The target is a SAICAR synthetase/ADE2 N-terminal domain-containing protein from Ignavibacterium.

Target sequence: MLETIFHSNPMDEKYIQVEYTDTVLLEKKKMKVKDIGQKTCELSHFFFEYATGFQIPTAYVKKDDKTILKFVNHKPFPFYVKILNRADKRIAKIFGLKEHSELKLPVFEFHYGEGKDTLITESHLISFDLCNSEDMKIILRISSKVNAVLKSFFDRRNEILSEFSCTFGKFEEKICLAGDFSPFGLKIFPKEENKKWIDPEKMSTAAEIKKYTEFLHNIVSPK

Starting minibinder: MTRKQRYDLYVTTFKLQELVDNLGAIEADMDTALRKIQEELKASGGSLKEIKLYFDLFERAKSDYARYYRELLRTSREVRRQIDAI

Here is the predicted structure of the unmutated complex.
Amino acid sequence: MLETIFHSNPMDEKYIQVEYTDTVLLEKKKMKVKDIGQKTCELSHFFFEYATGFQIPTAYVKKDDKTILKFVNHKPFPFYVKILNRADKRIAKIFGLKEHSELKLPVFEFHYGEGKDTLITESHLISFDLCNSEDMKIILRISSKVNAVLKSFFDRRNEILSEFSCTFGKFEEKICLAGDFSPFGLKIFPKEENKKWIDPEKMSTAAEIKKYTEFLHNIVSPK
Amino acid sequence: MTRKQRYDLYVTTFKLQELVDNLGAIEADMDTALRKIQEELKASGGSLKEIKLYFDLFERAKSDYARYYRELLRTSREVRRQIDAI
């Protein structure tokens, strides 16, 4: 995941700034990846603006610098929603599907904590007070809309949105999308061979992460 | 209506809603490209290169709109066919 720095101003409590750094934390390793902070900031800026055009409620306000986005000072939900449009390894084994095959309906998963065993149910959300039932319904509705919008965006550019990880916050009693438009939240596969593409499930080195980030950044850049 | 009929109808109407949302997005892209062209034409020192870029983006969005609209019509007819089969 990309390390970010939060900046707050006690004199302006409605807003926070999120600085995107060049530091990646992956499997207990810290790596410096040149320019990944700026490219991730530009990528996130693009998709937050895009989502706003569809009246999707986001925490995003504006871009403040080449590596800084301004957000409302939302209270983050401690879980994320992973949306699968293609079968991952786990689903493929459980349901007897080919890995990466298209799903007829997207699958919405709740994830809590870190590492590899993060999948939880709606019952876990309620029992451990991570979310109430009303907010959960709103979160799922926003997730479904974001997924549809992103799926089409990539399809029109000859790319496949395999998975998207949504993060949420609450600001002034309203639920808002807070991410994750980074190389770690967007799992994209090209429909055609692409020499610059790296399988995001197999990224482990700084060079691979840089190459995948550049691939994503190129998709949203004007041509 | 059988369970399979209900499921197939749900899947097809879900796809229909996605197509409706996407047509709105493509229309917004066309409007943005046109606005950018107009801004460049009014600007002191406006760039023909920029105008060509936005015109190309407009043409791509128009092509996408036509493709998604045809799929919307096909999907709508499929919904009708599924209902008629009940």
């Amino acid at each position: 995941m990309l390390e970010t720095i939060f900046h707050s101003n006690p004199m302006d409590e409605k807003y926070i700034q999120v600085e995107y750094t060049d530091t990646v934390l992956l499997e207990k390793k810290k790596m410096k990846v040149k320019d990944i902070g700026q490219k991730t900031c530009e990528l996130s800026h693009f998709f937050f603006e895009y989502a706003t055009g569809f009246q999707i409620p986001t925490a995003y306000v504006k871009k403040d610098d080449k590596t800084i986005l301004k957000f409302v000072n939302h209270k983050p939900f401690p879980f994320y929603v992973k949306i699968l449009n293609r079968a991952d390894k786990r689903i493929a084994k459980i349901f007897g599907l080919k890995e990466h095959s298209e799903l007829k309906l997207p699958v919405f998963e709740f994830h809590y904590g870190e590492g590899k065993d993060t999948l939880i149910t709606e019952s876990h959300l309620i029992s451990f007070d991570l979310c109430n039932s009303e907010d959960m319904k709103i979160i799922l509705r926003i997730s479904s809309k974001v997924n549809a919008v992103l799926k089409s965006f990539f399809d029109r550019r000859n790319e496949i949105l395999s998975e998207f990880s949504c993060t949420f916050g609450k600001f002034e009693e309203k639920i808002c999308l807070a991410g994750d438009f980074s190389p770690f939240g967007l799992k994209i596969f090209p429909k055609e061979e692409n020499k610059k593409w790296i399988d995001p499930e197999k990224m482990s080195t700084a060079a691979e992460i840089k190459k995948y980030t550049e691939f994503l950044h190129n998709i949203v850049s004007p041509k | 209506m059988t369970r399979k009929q209900r499921y197939d109808l749900y899947v097809t109407t879900f796809k229909l809603q996605e197509l409706v949302d996407n047509l709105g997005a493509i229309e917004a892209d066309m409007d943005t490209a046109l606005r950018k062209i107009q801004e460049e034409l009014k600007a002191s020192g406006g760039s023909l290169k920029e105008i060509k870029l936005y015109f190309d983006l407009f043409e791509r969005a128009k092509s996408d709109y036509a493709r998604y609209y045809r799929e919307l019509l096909r999907t709508s007819r499929e919904v009708r066919r599924q209902i008629d089969a009940i």

All structures and binding effects here are computed rather than measured, so they may be mistaken.

## Mutant 1: D64Q+Y68L

On the binder's second helix, D64 and Y68 both lie against target R156. Y68 also touches target S152 and hydrogen-bonds to it and to D155. What happens with glutamine at 64 and leucine at 68?

Prediction: The mutant is expected to be a weaker binder, so the starting design remains the template for further swaps. No reliable bound structure emerges. Leucine cannot make tyrosine's hydrogen bonds and glutamine removes a charge beside an arginine, so either swap could be responsible.

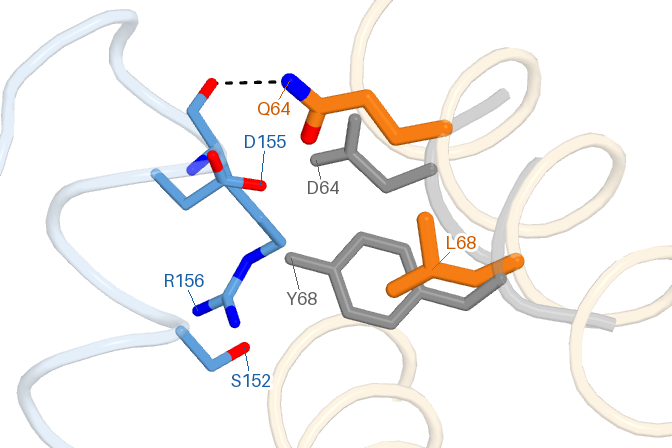
D64Q+Y68L beside target S152, D155 and R156, with old side chains in gray, new ones in orange and target residues in blue. In every panel, a dashed line is a polar contact in that particular model; only those that persist from model to model count as bonds in the text.

## Mutant 2: D29W

D29, on the binder's first helix, forms a salt bridge with target R156. How does tryptophan fare in its place?

Prediction: The swap is computed to be unfavorable and is dropped. The binder's placement becomes uncertain, but a neutral ring cannot keep the salt bridge, and its bulk may be hard to fit.

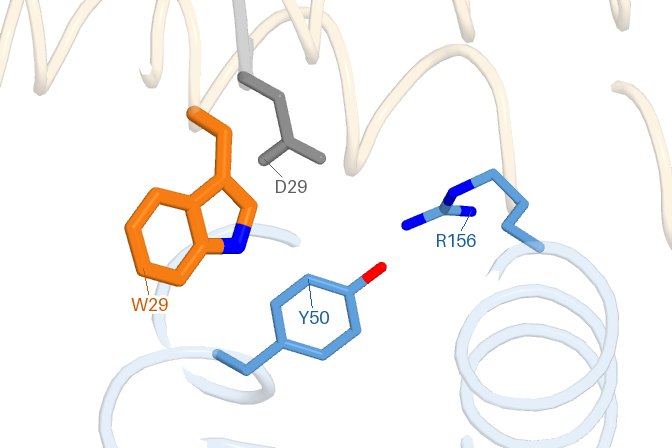
D29W with target Y50 and R156.

## Mutant 3: Y68N

Binder Y68 hydrogen-bonds to target S152 and D155 while resting against S152 and R156. What does asparagine, another polar residue, do here?

Prediction: This is a poorer predicted binder, and the template keeps Y68. There is no dependable complex to inspect. Asparagine is probably too short to reach the same partners, and it lacks the ring's packing surface.

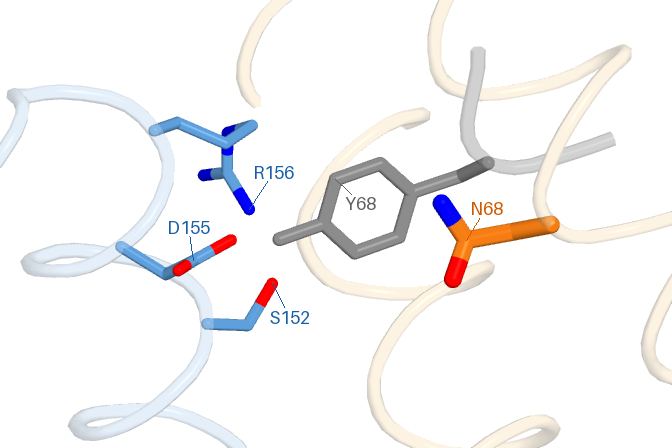
Y68N with target S152, D155 and R156.

## Mutant 4: D21W

D21, on the binder's first helix, sits against target K145. What follows when this small acid becomes tryptophan?

Prediction: The mutant is predicted to bind far better and becomes the template. W21 spreads across target F54, S144, K145 and A148. Elsewhere, binder D29 gains a hydrogen bond to target Y50, and binder L53 meets target K223. The broad ring likely buries a largely nonpolar patch of helix surface that aspartate leaves uncovered.

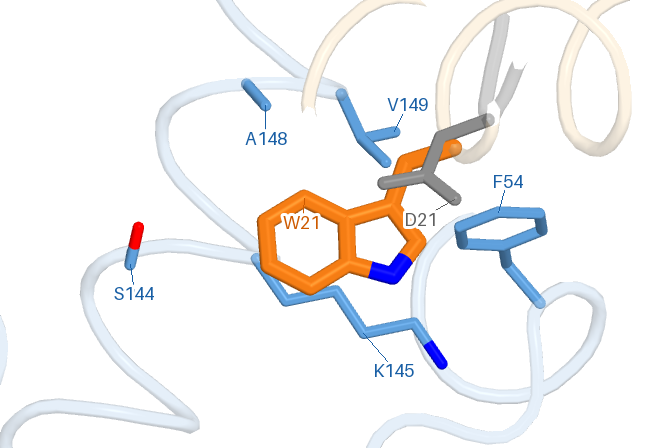
D21W among target F54, S144, K145, A148 and V149.

## Mutant 5: W21E

Binder W21 now covers target F54, S144, K145 and A148. With that lysine nearby, how does glutamate compare?

Prediction: It is computed to be strongly unfavorable, so W21 stays. E21 only grazes target F54 and A148. Binder D29 loses its hydrogen bond to target Y50, and binder Y68 loses contact with target S152. A negative charge seems a poor substitute for covering this patch.

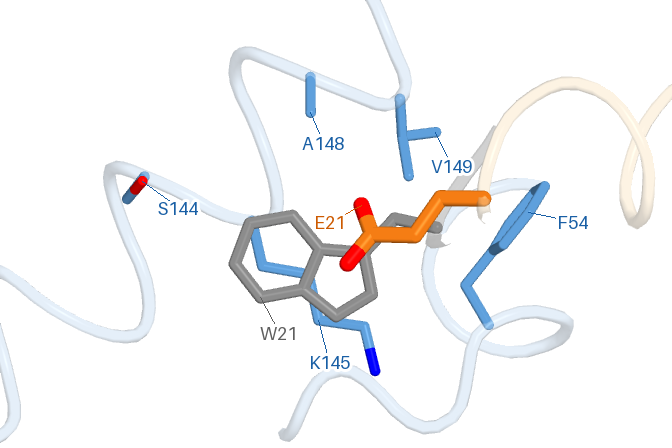
W21E among target F54, S144, K145, A148 and V149.

## Mutant 6: A25R+Y54F

Binder A25 nestles against target F54 and V149, while the binder's own Y54, on its second helix, just brushes target P222. What comes of arginine at 25 and phenylalanine at 54?

Prediction: The result is expected to be a much weaker binder, and neither swap is kept. It cannot be placed on the target with confidence. A long, charged side chain in alanine's snug nonpolar site is a plausible cause, though the two effects cannot be separated.

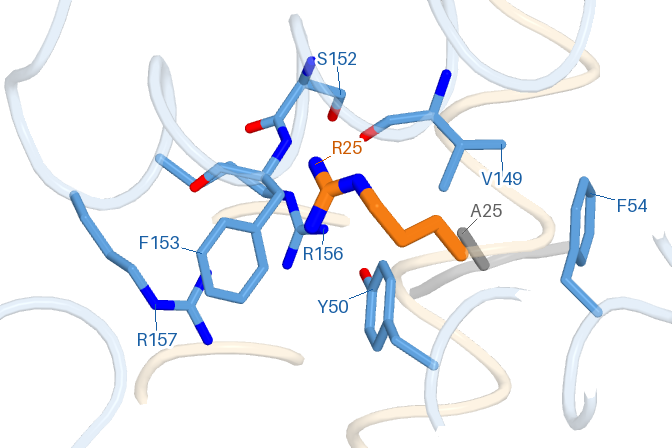
A25R, laid onto the template's pose, near target residues including Y50, F54, V149 and F153.

## Mutant 7: W21F

The double ring of binder W21 touches target F54, S144, K145 and A148. How does phenylalanine's single ring perform?

Prediction: The mutant is predicted to bind far worse, leaving the template as it is. F21 contacts target K145, A148 and V149 but misses F54 and S144. Target S152 gains a hydrogen bond with binder N22 and loses the one with binder Y68, while binder E18 and L53 lose their packing on target A148 and K223, respectively. Tryptophan's size and shape appear to matter beyond its being aromatic.

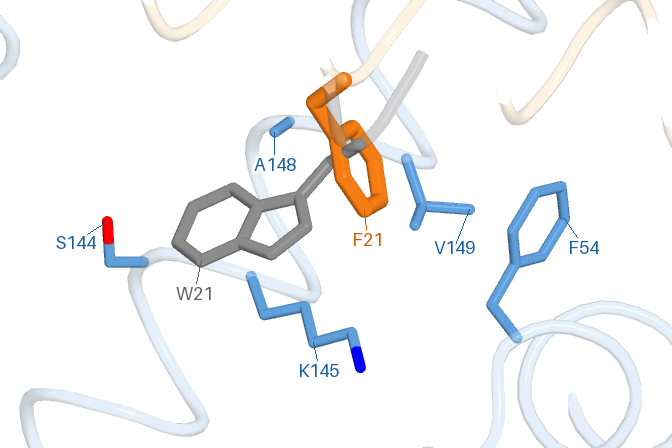
W21F among target F54, S144, K145, A148 and V149.

## Mutant 8: L53R

L53, on the binder's second helix, leans on K223 at the end of the target chain. What is the effect of arginine here?

Prediction: The swap yields a poorer predicted binder and is set aside. R53 makes no lasting contact with the target. It gives up a nonpolar contact and may also be repelled by the lysine's positive charge.

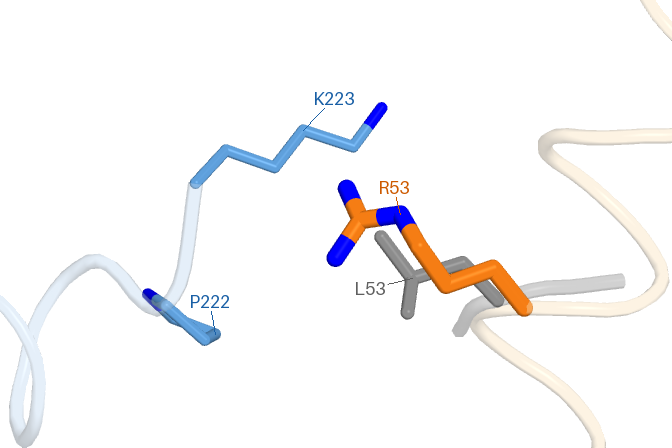
L53R with target P222 and K223.

## Mutant 9: D64Q

Binder D64 lies against target R156. What does glutamine do there when binder Y68 is left intact?

Prediction: On its own, the swap is computed to be highly unfavorable, and D64 is retained. With no trustworthy bound structure, the reason must be inferred from chemistry. Glutamine is longer and uncharged, which suggests that attraction between the acid and target R156 helps hold the binder in place.

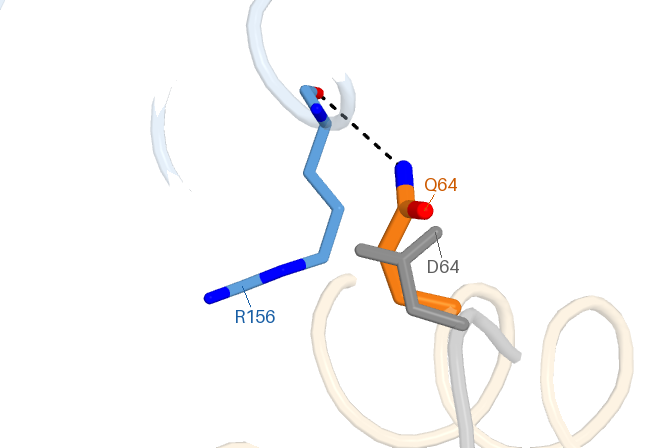
D64Q beside target R156.

## Mutant 10: N22I+D29E

Binder N22 touches target S152. Binder D29 forms a salt bridge with target R156 and both touches and hydrogen-bonds to target Y50. How do isoleucine at 22 and glutamate at 29 fare together?

Prediction: This mutant is expected to be a stronger binder, and both swaps join W21 in the template. I22 reaches target A148 as well as S152, and E29 preserves the aspartate's interactions, although binder L53 parts from target K223. Added nonpolar packing, the longer acid's reach or both could account for the gain.

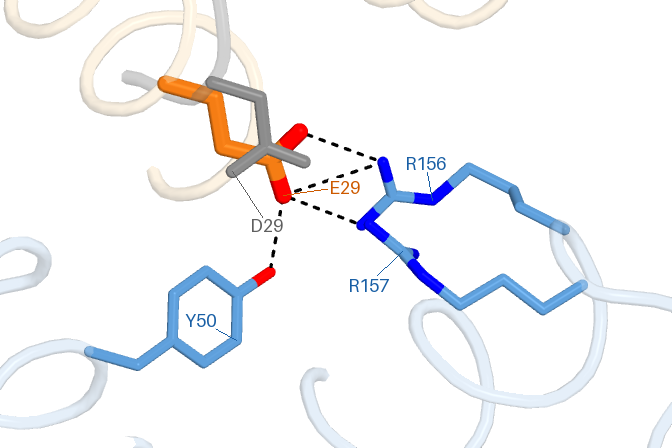
D29E with target Y50, R156 and R157.

## Mutant 11: F14A

F14, on the binder's first helix, rests on target loop residues L105 and P106. What happens when it is trimmed to alanine?

Prediction: The mutant is predicted to bind about as well, and the template keeps F14. A14 scarcely reaches target L105, and binder I22 loses target A148, but binder A28 and L53 pick up target G53 and K223, respectively. Either the ring contributes little or the new contacts offset its loss.

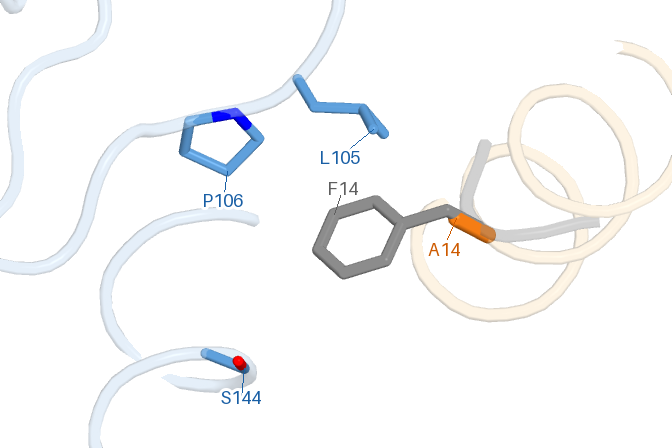
F14A with target L105, P106 and S144.

## Mutant 12: F14I+I22Q

Binder F14 contacts target L105 and P106, and binder I22 contacts target A148 and S152. What if they become isoleucine and glutamine, respectively?

Prediction: The pair is computed to be roughly neutral and is not carried forward. I14 still touches target L105. Q22 keeps both of isoleucine's partners and adds a hydrogen bond to the backbone of target A148, while binder L53 settles against target P222 and K223. Both positions seem tolerant, though opposing effects could be cancelling.

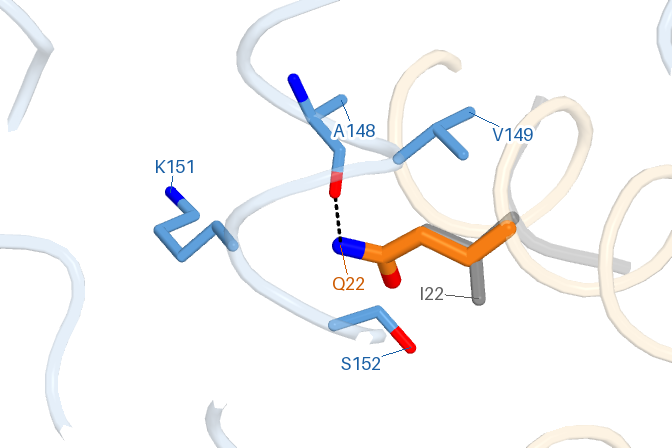
I22Q with target A148, V149, K151 and S152.

## Mutant 13: V11A

V11, early in the binder's first helix, touches target L105. How does the smaller alanine compare?

Prediction: Expected binding is essentially unchanged, so V11 stays. A11 still meets target L105. Binder Y7 now lies against target K104 and L105, and binder D8 forms a salt bridge with that lysine. These neighbors may make up for the smaller side chain.

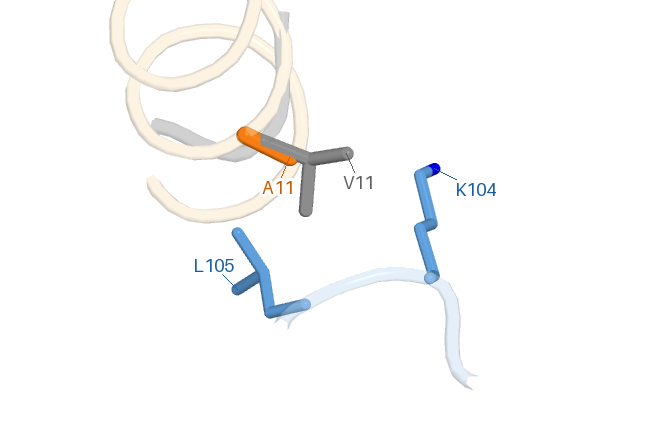
V11A with target K104 and L105.

## Mutant 14: A25F

The methyl group of binder A25 faces target F54 and V149, both hydrophobic. What does phenylalanine do in this spot?

Prediction: It makes a much poorer predicted binder, and A25 is kept. F25 touches target Y50 as well as F54 and V149, and binder R67 gains a salt bridge with target D155, but binder Y68 loses its hydrogen bond to target S152. The contacts alone do not explain so large a drop. The ring may wedge the binder away from its best fit.

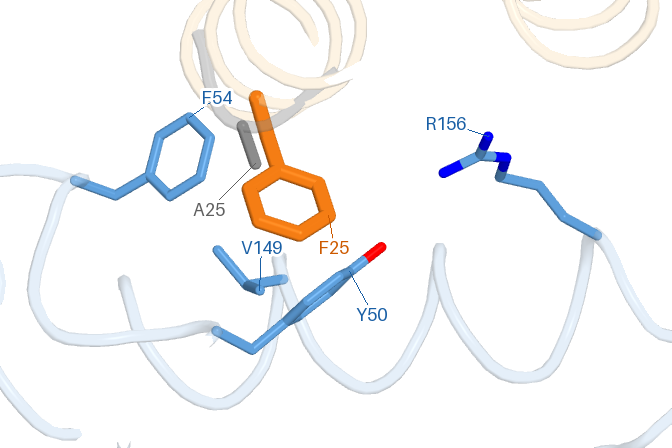
A25F with target Y50, F54, V149 and R156.

## Mutant 15: V11E

Binder V11 sits on target L105, next to K104. What does a negatively charged glutamate bring?

Prediction: The mutant is a comparable predicted binder, and the template stands. E11 touches target L105 without forming a salt bridge to K104. Binder Y7 gains contact with target L105, and binder Y68 loses its hydrogen bond to target D155. As with alanine, position 11 appears undemanding.

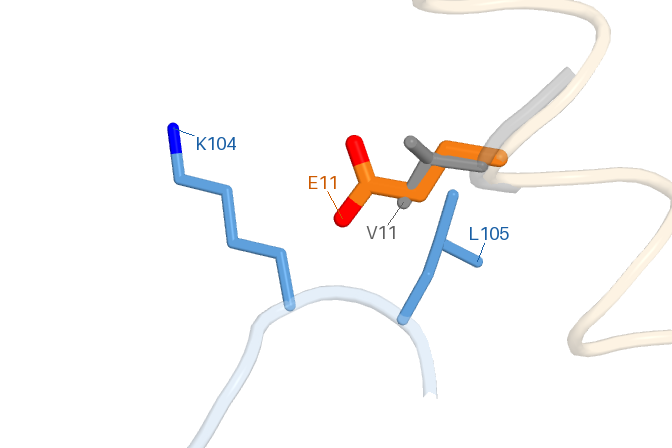
V11E with target K104 and L105.

## What the predictions favor

The best design is mutant 10, which carries D21W+N22I+D29E. It is predicted to bind far better than the start, with a confidently modelled interface.

Its sequence: MTRKQRYDLYVTTFKLQELVWILGAIEAEMDTALRKIQEELKASGGSLKEIKLYFDLFERAKSDYARYYRELLRTSREVRRQIDAI

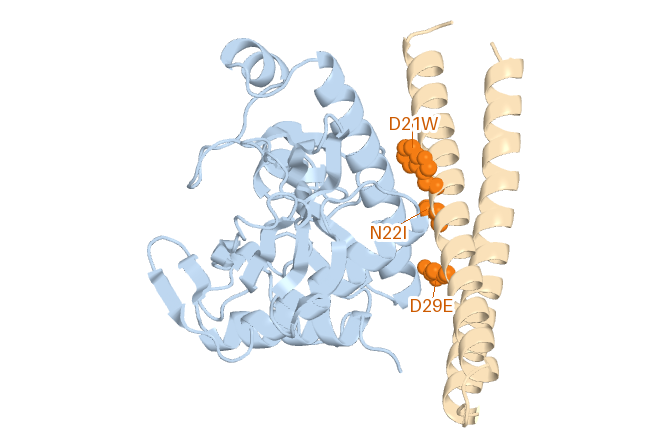
The whole final complex, with the target in pale blue, the binder in pale orange and the side chains of D21W+N22I+D29E as orange spheres.

The predictions favor a large side chain and a small one on neighboring turns of the binder's first helix. Position 21 wants tryptophan, which lies on target S144 and K145 in the final model, and aspartate, glutamate and phenylalanine all fall far short. Position 25 does best as alanine, tucked against target F54 and V149, so avoid bulk there.

Around target R156, the predictions favor acids at binder positions 29 and 64. Both form salt bridges with it in the final design, and E29 also hydrogen-bonds to target Y50. Avoid neutralizing either one. Keep tyrosine at binder position 68, where it combines ring packing with hydrogen bonds to target S152 and D155.

Binder position 22 is suited by isoleucine against target A148 and S152, and perhaps equally by glutamine, though neither is tested alone. At binder position 53, near target K223, leucine is preferred to arginine. Binder positions 11 and 14, facing the target's L105 loop, offer the most freedom, with little change in predicted binding for any swap tried.